# Reading a Binder Against a Tryptophan-Rich Site

## The site and the starting binder

A tryptophan marks this site. It sits in a strand of the target, and the site holds three more tryptophans and two phenylalanines, all on strands. Broad aromatic faces like these suit apolar side chains, and they can also suit the flat, charged head of an arginine. Around them run loops with a different character: one carries an arginine, a histidine and a proline in a row, and another carries an acidic residue.

The target is a DUF1579 domain-containing protein from Actinomycetes, and the binder is a helical minibinder of 63 residues. Structures and outcomes alike are computed here; nobody has measured them.

Target sequence: MNDFDFLVGTWDVINRWRRDFIDESAEWMEEFPSVLTSTSHLENRANFSECIYPTRGFSAITLRFYDPKTELWSDYWASQRHPGVIAAPVVGRIEDGRGEFHGADVQDGVPVKVRFIWSDITANSAEWEQAMSVDAGKTWITNWTSSLRRHS

Starting binder sequence: LREAVKRDPDIAEVLDARSAAARRRVRKRLGQDRMTEIYRVLQANGYGTRAMMIQDEILADDV

Predicted starting complex, target first:
């Protein structure tokens, strides 16, 4: 239930995107910054964050909800550019400074699996990545990485 | 996949774009408001939209 307590506060983030999310040969783009702020809600059963991407000209929000029956968190994402559209969740948990979250999506008309990994979590730093699989989880293409440093 | 969703020619075009160049052309032709409507329809029919929305940010015209 305390899986996202570490995230509360403000973070400076360095991001990288692979230019095509499901092409393993696609190049990585130049790194770009974001600022993440996060707050806890519903007596630690919800976590909210906003990411501002100044060099990309947009912001996005993430809502995270804890289900006490499954002891899992669901992570929902929405972008400023598409009001009223909330992405399908990824589901998982964080334990001992590491967590994997899984969900389903579609890219280019093809079903894909989505995986987030939180890792190397400390009081002042964390690592995050997104990967996709086009072969039902047999192989994974990492396509977004973020290195978080707590804002001083 | 819902066949009725695929009958909309704009939705079919979005789902059938298989390269960065094709996705850029479709996004530019339809515009952001129409893309948002399409994503809302896809979401309501059980499609995930995260990958497509993030790819839109990667492919957005930079100024």

The tryptophan above is the target's Trp17. In the starting model, the binder's Ile54 packs against it and against the target's Trp77 and Trp144, while the binder's Met53 also reaches Trp77. The binder's helix 4 lies along the target's loop from Arg81 to Ala87, and the binder's Arg23 pairs with the target's Asp20 and Asp108. Each candidate below is compared with the parent, the best design so far.

## Position 18 and the His82 loop

The first candidate is Arg18Lys + Arg40Leu, and its predicted binding to the target moves upward. The binder's Arg18 makes only slight contact with the target's Asp108 and Val110; Lys18 packs on Asp108 and hydrogen-bonds to its backbone. The binder's Arg40 gives up a hydrogen bond to the backbone of the target's Pro83, and Leu40 packs on Val85 instead, an apolar pairing that may compensate. The two swaps arrive together, so neither earns the credit alone. Both are carried forward in the new parent.

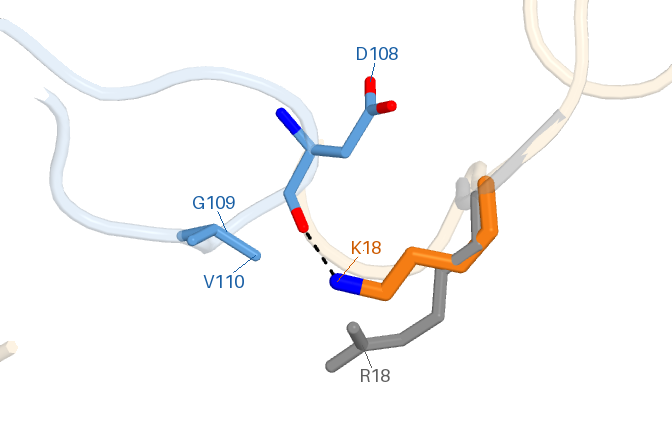
Close-up of Arg18Lys, with the old side chain in gray, the new one in orange and the target's Asp108, Gly109 and Val110 in blue. In every panel, a dashed line is a polar contact in that particular model; the text counts only contacts that most of the models share.

With Asp56Glu, binding to the target is predicted to be improved. Both the old and the new side chain hydrogen-bond to the target's His82. Glutamate keeps the acid and adds length, which may suit this contact better, though the listed contacts hardly separate the two. Elsewhere, the binder's Arg50 regains a hydrogen bond to the target's Gln130, while Glu57 loses one to Ser79. Glu56 joins the parent.

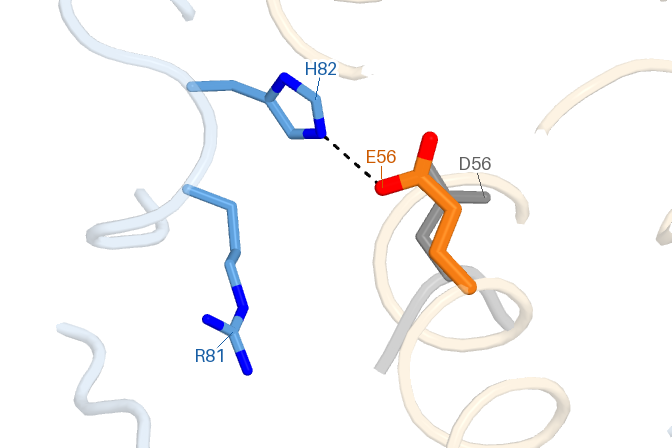
Close-up of Asp56Glu beside the target's Arg81 and His82.

The Thr36Phe + Glu56Leu variant is thought to leave this binder far less able to bind the target. In the parent, the binder's Thr36 and Glu56 both hydrogen-bond to the target's His82. The new side chains are apolar and cannot replace those bonds, a likely reason for the drop. The model gives no trustworthy placement for the variant, so its own contacts cannot be read, and the two swaps cannot be separated. The parent stays.

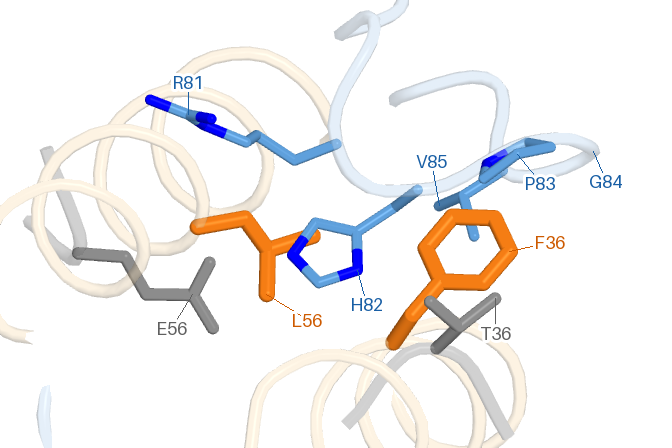
Thr36Phe + Glu56Leu laid onto the earlier design's pose, near the target's Arg81, His82, Pro83, Gly84 and Val85.

For Lys18Gly + Glu56Ser, predicted binding to the target goes sharply downward. Lys18 loses its whole side chain, and with it the hydrogen bond to the backbone of the target's Asp108. Serine at 56 is shorter than glutamate and uncharged, so it may fail to hold the target's His82. Again the variant's pose is unreliable and the blame cannot be divided. The parent is unchanged.

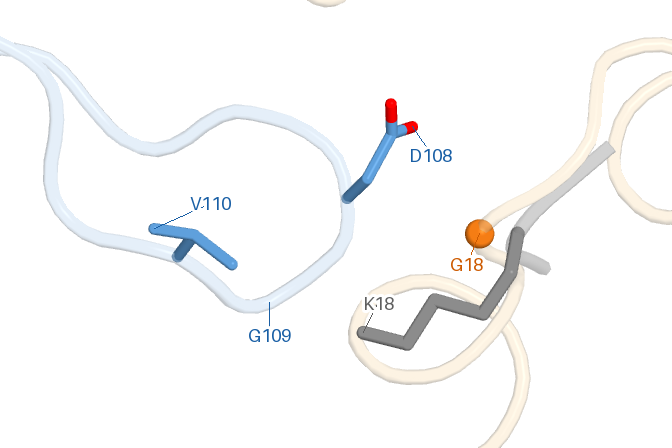
Close-up of Lys18Gly near the target's Asp108, Gly109 and Val110.

## Arg23, helix 4 and the loop it follows

Under Arg23His, binding to the target is predicted to be impaired. The binder's Arg23 forms salt bridges with the target's Asp20 and Asp108 and packs on Asp108; His23 keeps no lasting contact with the target. Histidine is mostly uncharged at neutral pH, so it is probably a poor partner for two acids. This swap stands alone, which makes it a clean test of the position. The parent keeps Arg23.

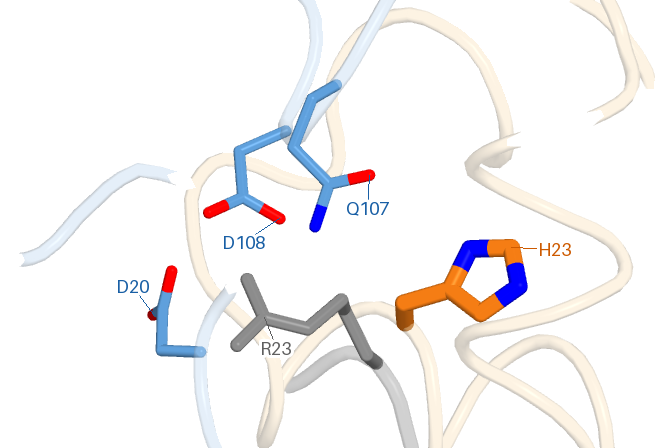
Close-up of Arg23His near the target's Asp20, Gln107 and Asp108.

The Tyr39Val + Gln55Arg variant is expected to leave this binder much less able to bind the target. The binder's Tyr39 packs on the target's His82 and Val85, and valine, smaller and without a ring, probably covers them less well. Gln55 hydrogen-bonds to the backbone of the target's Arg19. What Arg55 does instead is unknown, because the predicted pose is not dependable. Neither swap is kept.

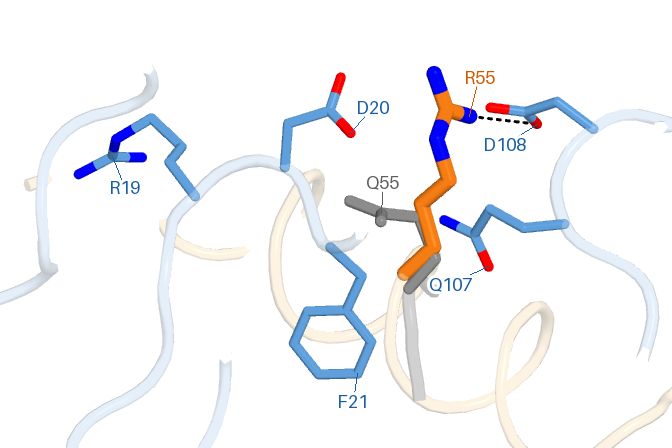
Close-up of Gln55Arg near the target's Arg19, Asp20, Phe21, Gln107 and Asp108.

Next comes Gln32Pro + Leu40Arg, with predicted binding to the target heading downward. Arg40 recovers the hydrogen bond to the backbone of the target's Pro83, in exchange for Leu40's packing on Val85. The binder's Gln32, however, had packed on the target's Arg81 and hydrogen-bonded to its backbone, and Pro32 only grazes His82. Proline's side chain has no polar group to replace that bond, which may explain the loss. The parent retains Gln32 and Leu40.

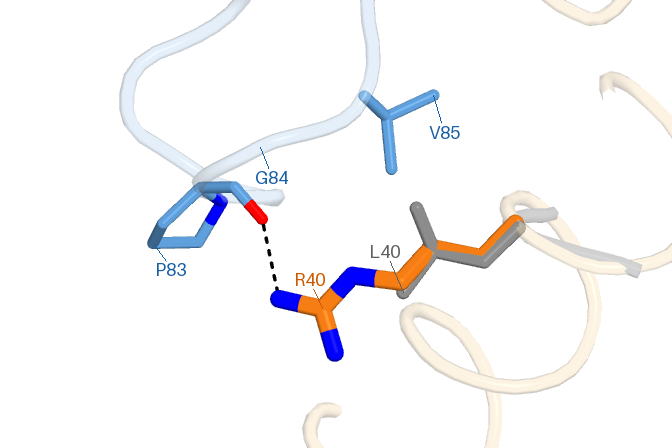
Close-up of Leu40Arg near the target's Pro83, Gly84 and Val85.

With Lys18Thr + Gln43Phe, binding to the target is predicted to be severely impaired. In the parent, the binder's Gln43 hydrogen-bonds to the backbone of the target's Ile86. Phenylalanine is bulkier, and may simply be too large beside this loop. Lys18 changes too, and no reliable pose shows which swap matters more. The parent stands.

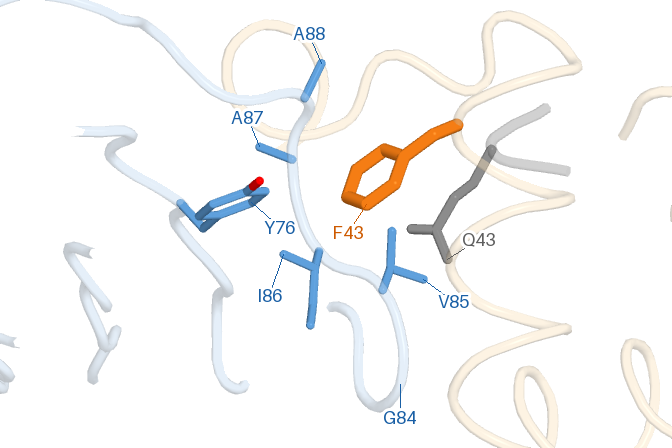
Close-up of Gln43Phe near the target's Tyr76, Gly84, Val85, Ile86, Ala87 and Ala88.

## The Asp108 edge and the ends of the interface

The Lys18Glu variant is thought to leave this binder about as able to bind the target as before. Glu18 holds no steady contact, so the hydrogen bond to the backbone of the target's Asp108 is gone, as are the binder's Leu15 contacts with Gly109. In return, the binder's Glu56 packs on His82 and its Asp62 forms a salt bridge with the target's Arg19. These gains may offset the losses. With no predicted advantage, the swap is not adopted.

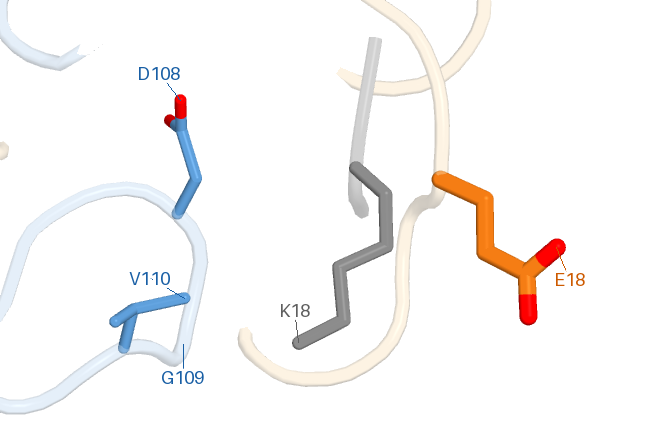
Close-up of Lys18Glu near the target's Asp108, Gly109 and Val110.

For Lys18Tyr + Asp61Gln, the predicted direction of binding to the target is steeply downward. The binder's Asp61 packs on the target's Met29 and Arg56 and forms a salt bridge with Arg56. Glutamine has no charge to keep that bridge, a plausible part of the problem. Tyr18 may contribute as well, but the model offers no settled pose to judge by. The parent continues.

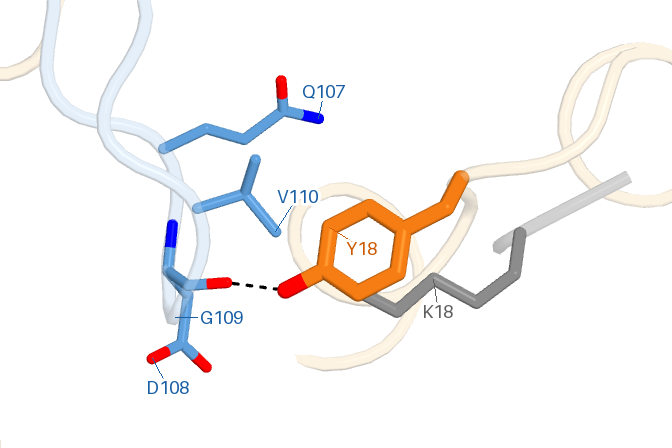
Close-up of Lys18Tyr near the target's Gln107, Asp108, Gly109 and Val110.

Under Arg23Phe + Gly48Asp, binding to the target is predicted to be impaired. Phe23 finds no stable partner on the target; being uncharged, it cannot replace Arg23's salt bridges with Asp20 and Asp108. Asp48 gains packing on the target's Ala88, where Gly48 had made only slight contact with Asp105 and Val106. The binder's Leu15 and Lys18 also lose their contacts with Gly109 and Asp108. Neither swap is carried forward.

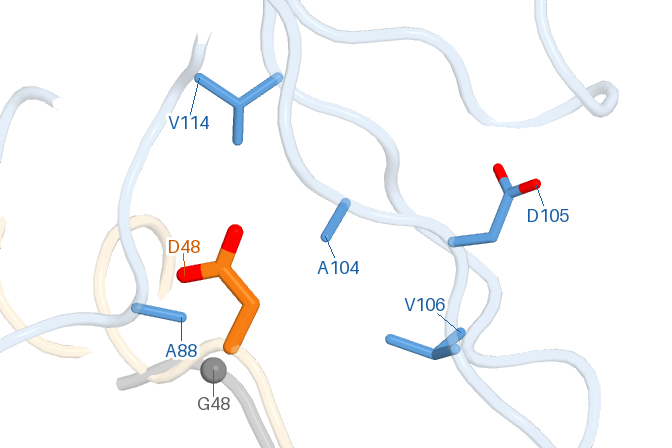
Close-up of Gly48Asp near the target's Ala88, Ala104, Asp105, Val106 and Val114.

## Glu57, Thr36 and the far helix

The Leu40Gly + Glu57Pro variant is predicted to leave this binder far less able to bind the target. The binder's Glu57 packs on the target's Trp17, Phe58 and Arg81 and forms a salt bridge with Arg81. Proline carries no charge, so that bridge cannot survive. Gly40 also removes the side chain that packed on Val85, and the two effects stay tangled. The parent remains in place.

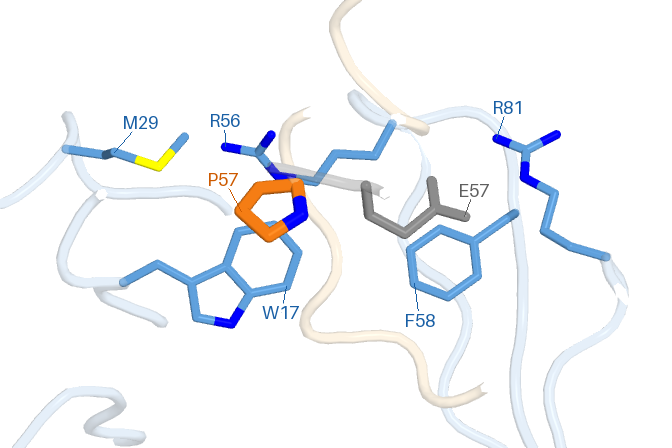
Glu57Pro laid onto the earlier design's pose, near the target's Trp17, Met29, Arg56, Phe58 and Arg81.

Leu15Asn + Glu57Arg follows, and predicted binding to the target drops steeply. Arg57 would bring a positive charge toward the target's Arg81, where the parent has a negative one; repulsion is a reasonable suspicion. The binder's Leu15 packs on the target's Gly109 and bonds to it backbone to backbone, but its share of the result cannot be isolated. The parent holds.

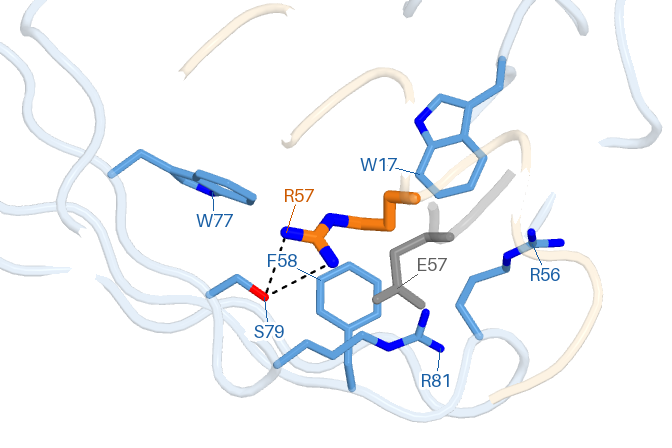
Close-up of Glu57Arg near the target's Trp17, Arg56, Phe58, Trp77, Ser79 and Arg81.

With Leu15Ala + Thr36Ile, binding to the target is predicted to be badly impaired. Isoleucine is apolar and cannot make Thr36's hydrogen bond to the target's His82, which may be the main cost. Ala15 is also smaller than the leucine that packs on Gly109. No firm pose emerges to weigh one against the other. The parent keeps both original residues.

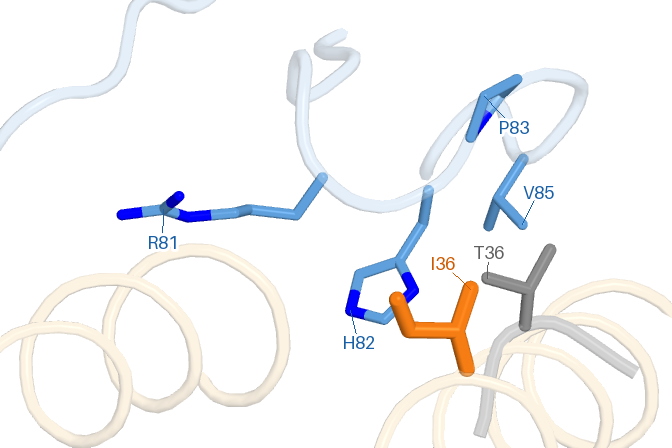
Thr36Ile laid onto the earlier design's pose, near the target's Arg81, His82, Pro83 and Val85.

The Arg23Met + Asp61Glu variant is thought to leave this binder much less able to bind the target. Met23, uncharged, keeps no steady contact where Arg23 had paired with the target's Asp20 and Asp108, and this probably hurts. Glu61 retains the acid, yet it only brushes the target's Arg56 and the salt bridge is lost. Both swaps are dropped.

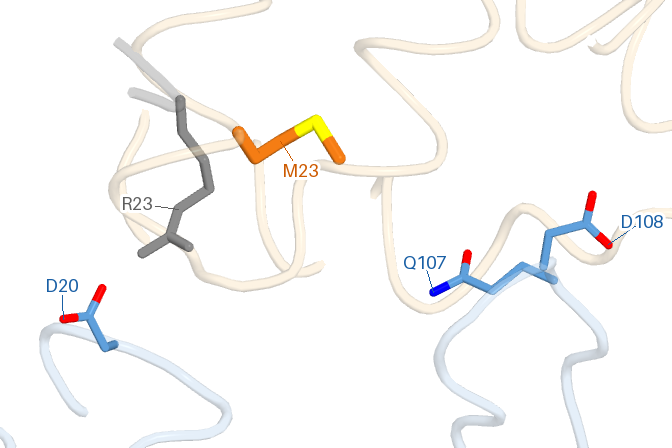
Close-up of Arg23Met near the target's Asp20, Gln107 and Asp108.

## Helix 5 and the loop before it

For Thr49Val + Ile58Arg, predicted binding to the target turns upward. Arg58 still packs on the target's Trp17, Phe21 and Met29, as Ile58 did, and adds a hydrogen bond to the backbone of Arg19. An arginine can offer both packing and polarity, which may be why it suits this spot. Val49 has only slight contact with Val85 and Asp105. The binder's Gln55 now hydrogen-bonds to Asp108, while Leu15 and Lys18 lose their contacts at that edge. The swaps are not separated, and both enter the parent.

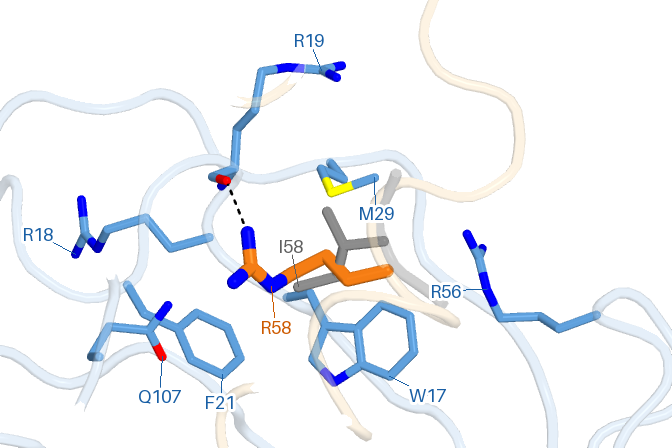
Close-up of Ile58Arg near the target's Trp17, Arg18, Arg19, Phe21, Met29, Arg56 and Gln107.

Under Arg23His + Ala51Lys, binding to the target is predicted to be strongly impaired. The binder's Ala51 packs on the target's Asp105 and Gln107, and its backbone hydrogen-bonds to Asp105. Lysine is much larger, and there may be no room for it. His23 also gives up the charge that pairs with Asp108. The pose is too uncertain to split the damage, and the parent is kept.

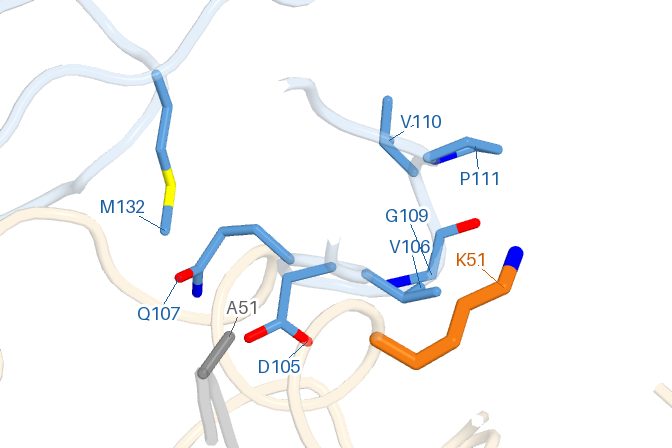
Ala51Lys laid onto the earlier design's pose, near the target's Asp105, Val106, Gln107, Gly109, Val110, Pro111 and Met132.

The Leu40Arg + Gln43Ala variant is expected to leave this binder better able to bind the target. Arg40 again hydrogen-bonds to the backbone of the target's Pro83. Ala43 gives up Gln43's bond to the backbone of Ile86 and touches the loop only lightly, but its small size may let the chains sit comfortably. The binder's Val49 now packs on Ala87. The pair shares the credit, and both swaps enter the parent.

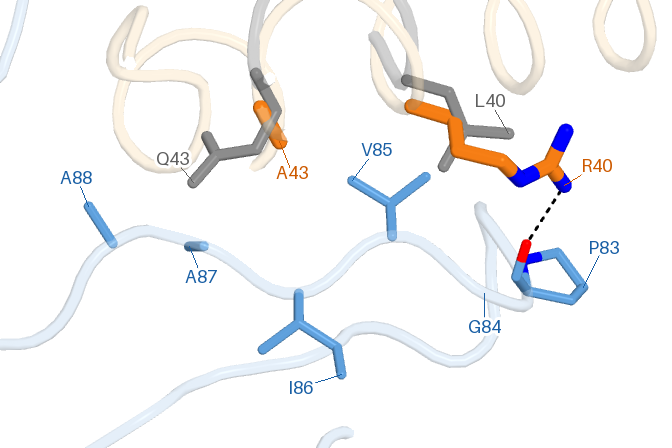
Close-up of Leu40Arg + Gln43Ala near the target's Pro83, Gly84, Val85, Ile86, Ala87 and Ala88.

Arg40Met + Ala51Arg comes next, and its predicted binding to the target falls sharply. Arg51, like any long side chain, may be too big for the place where Ala51 packs on the target's Asp105 and Gln107. Met40 cannot make Arg40's hydrogen bond to the Pro83 backbone either. The variant has no credible pose, so the split is unknown, and the parent stands.

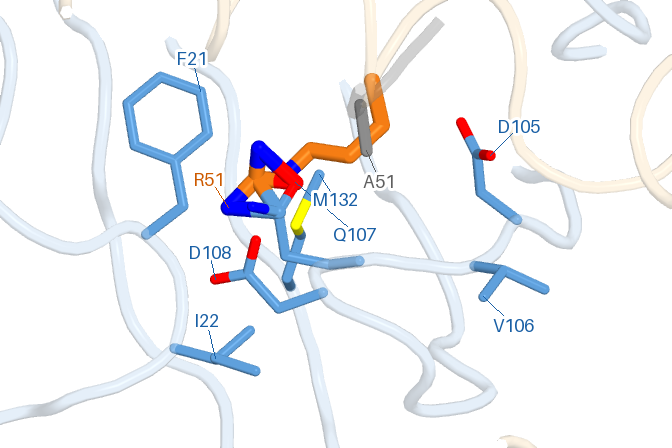
Close-up of Ala51Arg near the target's Phe21, Ile22, Asp105, Val106, Gln107, Asp108 and Met132.

## The finished interface

The best design overall is the Leu40Arg + Gln43Ala candidate, predicted to bind far better than the start. It differs from the starting binder by Arg18Lys, Gln43Ala, Thr49Val, Asp56Glu and Ile58Arg; position 40 is back to its original arginine.

Final binder sequence: LREAVKRDPDIAEVLDAKSAAARRRVRKRLGQDRMTEIYRVLAANGYGVRAMMIQEERLADDV

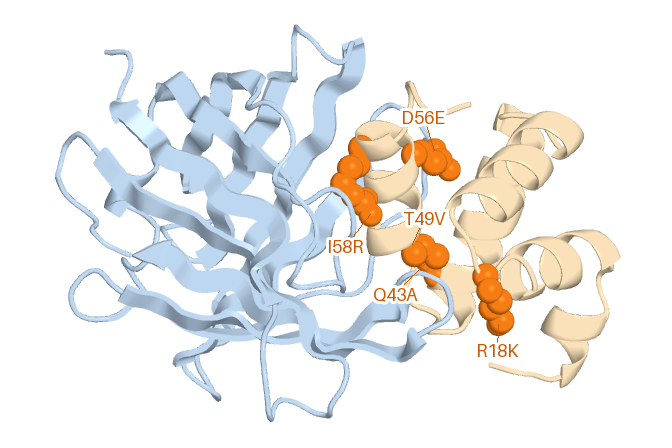
The whole final complex, with the target in pale blue, the binder in pale orange and the side chains that differ from the start as orange spheres.

## What this target wants from a binder

The predictions favor a positive charge facing the target's Asp108. Arg23 provides it, and histidine, tested alone there, is predicted to do worse; phenylalanine and methionine also fare badly, though in pairs.

Along the target's His82 loop, they favor polar side chains at 36 and 56 and an aromatic one at 39. Glutamate beats aspartate at 56 in a clean comparison, while the case against apolar residues at 36 and 56, and against valine at 39, rests on paired swaps. Position 43 seems to prefer something small to something bulky, again from pairs. Position 40 is more forgiving, since leucine and arginine each appear in a favored pair.

On helix 5, an acid at 57 suits the target's Arg81, and a small residue at 51 suits the surface by Asp105 and Gln107; proline or arginine at 57, and lysine or arginine at 51, are best avoided, with the caution that every such test had a partner swap. Arginine at 58 looks well matched to Trp17 and its neighbors, though it arrived with Val49. Met53 and Ile54 supply much of the apolar contact with the tryptophans, but neither was varied, so their importance is inferred from contacts alone.

Positions 18 and 15 teach restraint. Glutamate at 18 costs the lysine's contact without changing the prediction, and Leu15's bond to Gly109 is absent from the final model. A listed contact is a clue to what matters, not proof of it.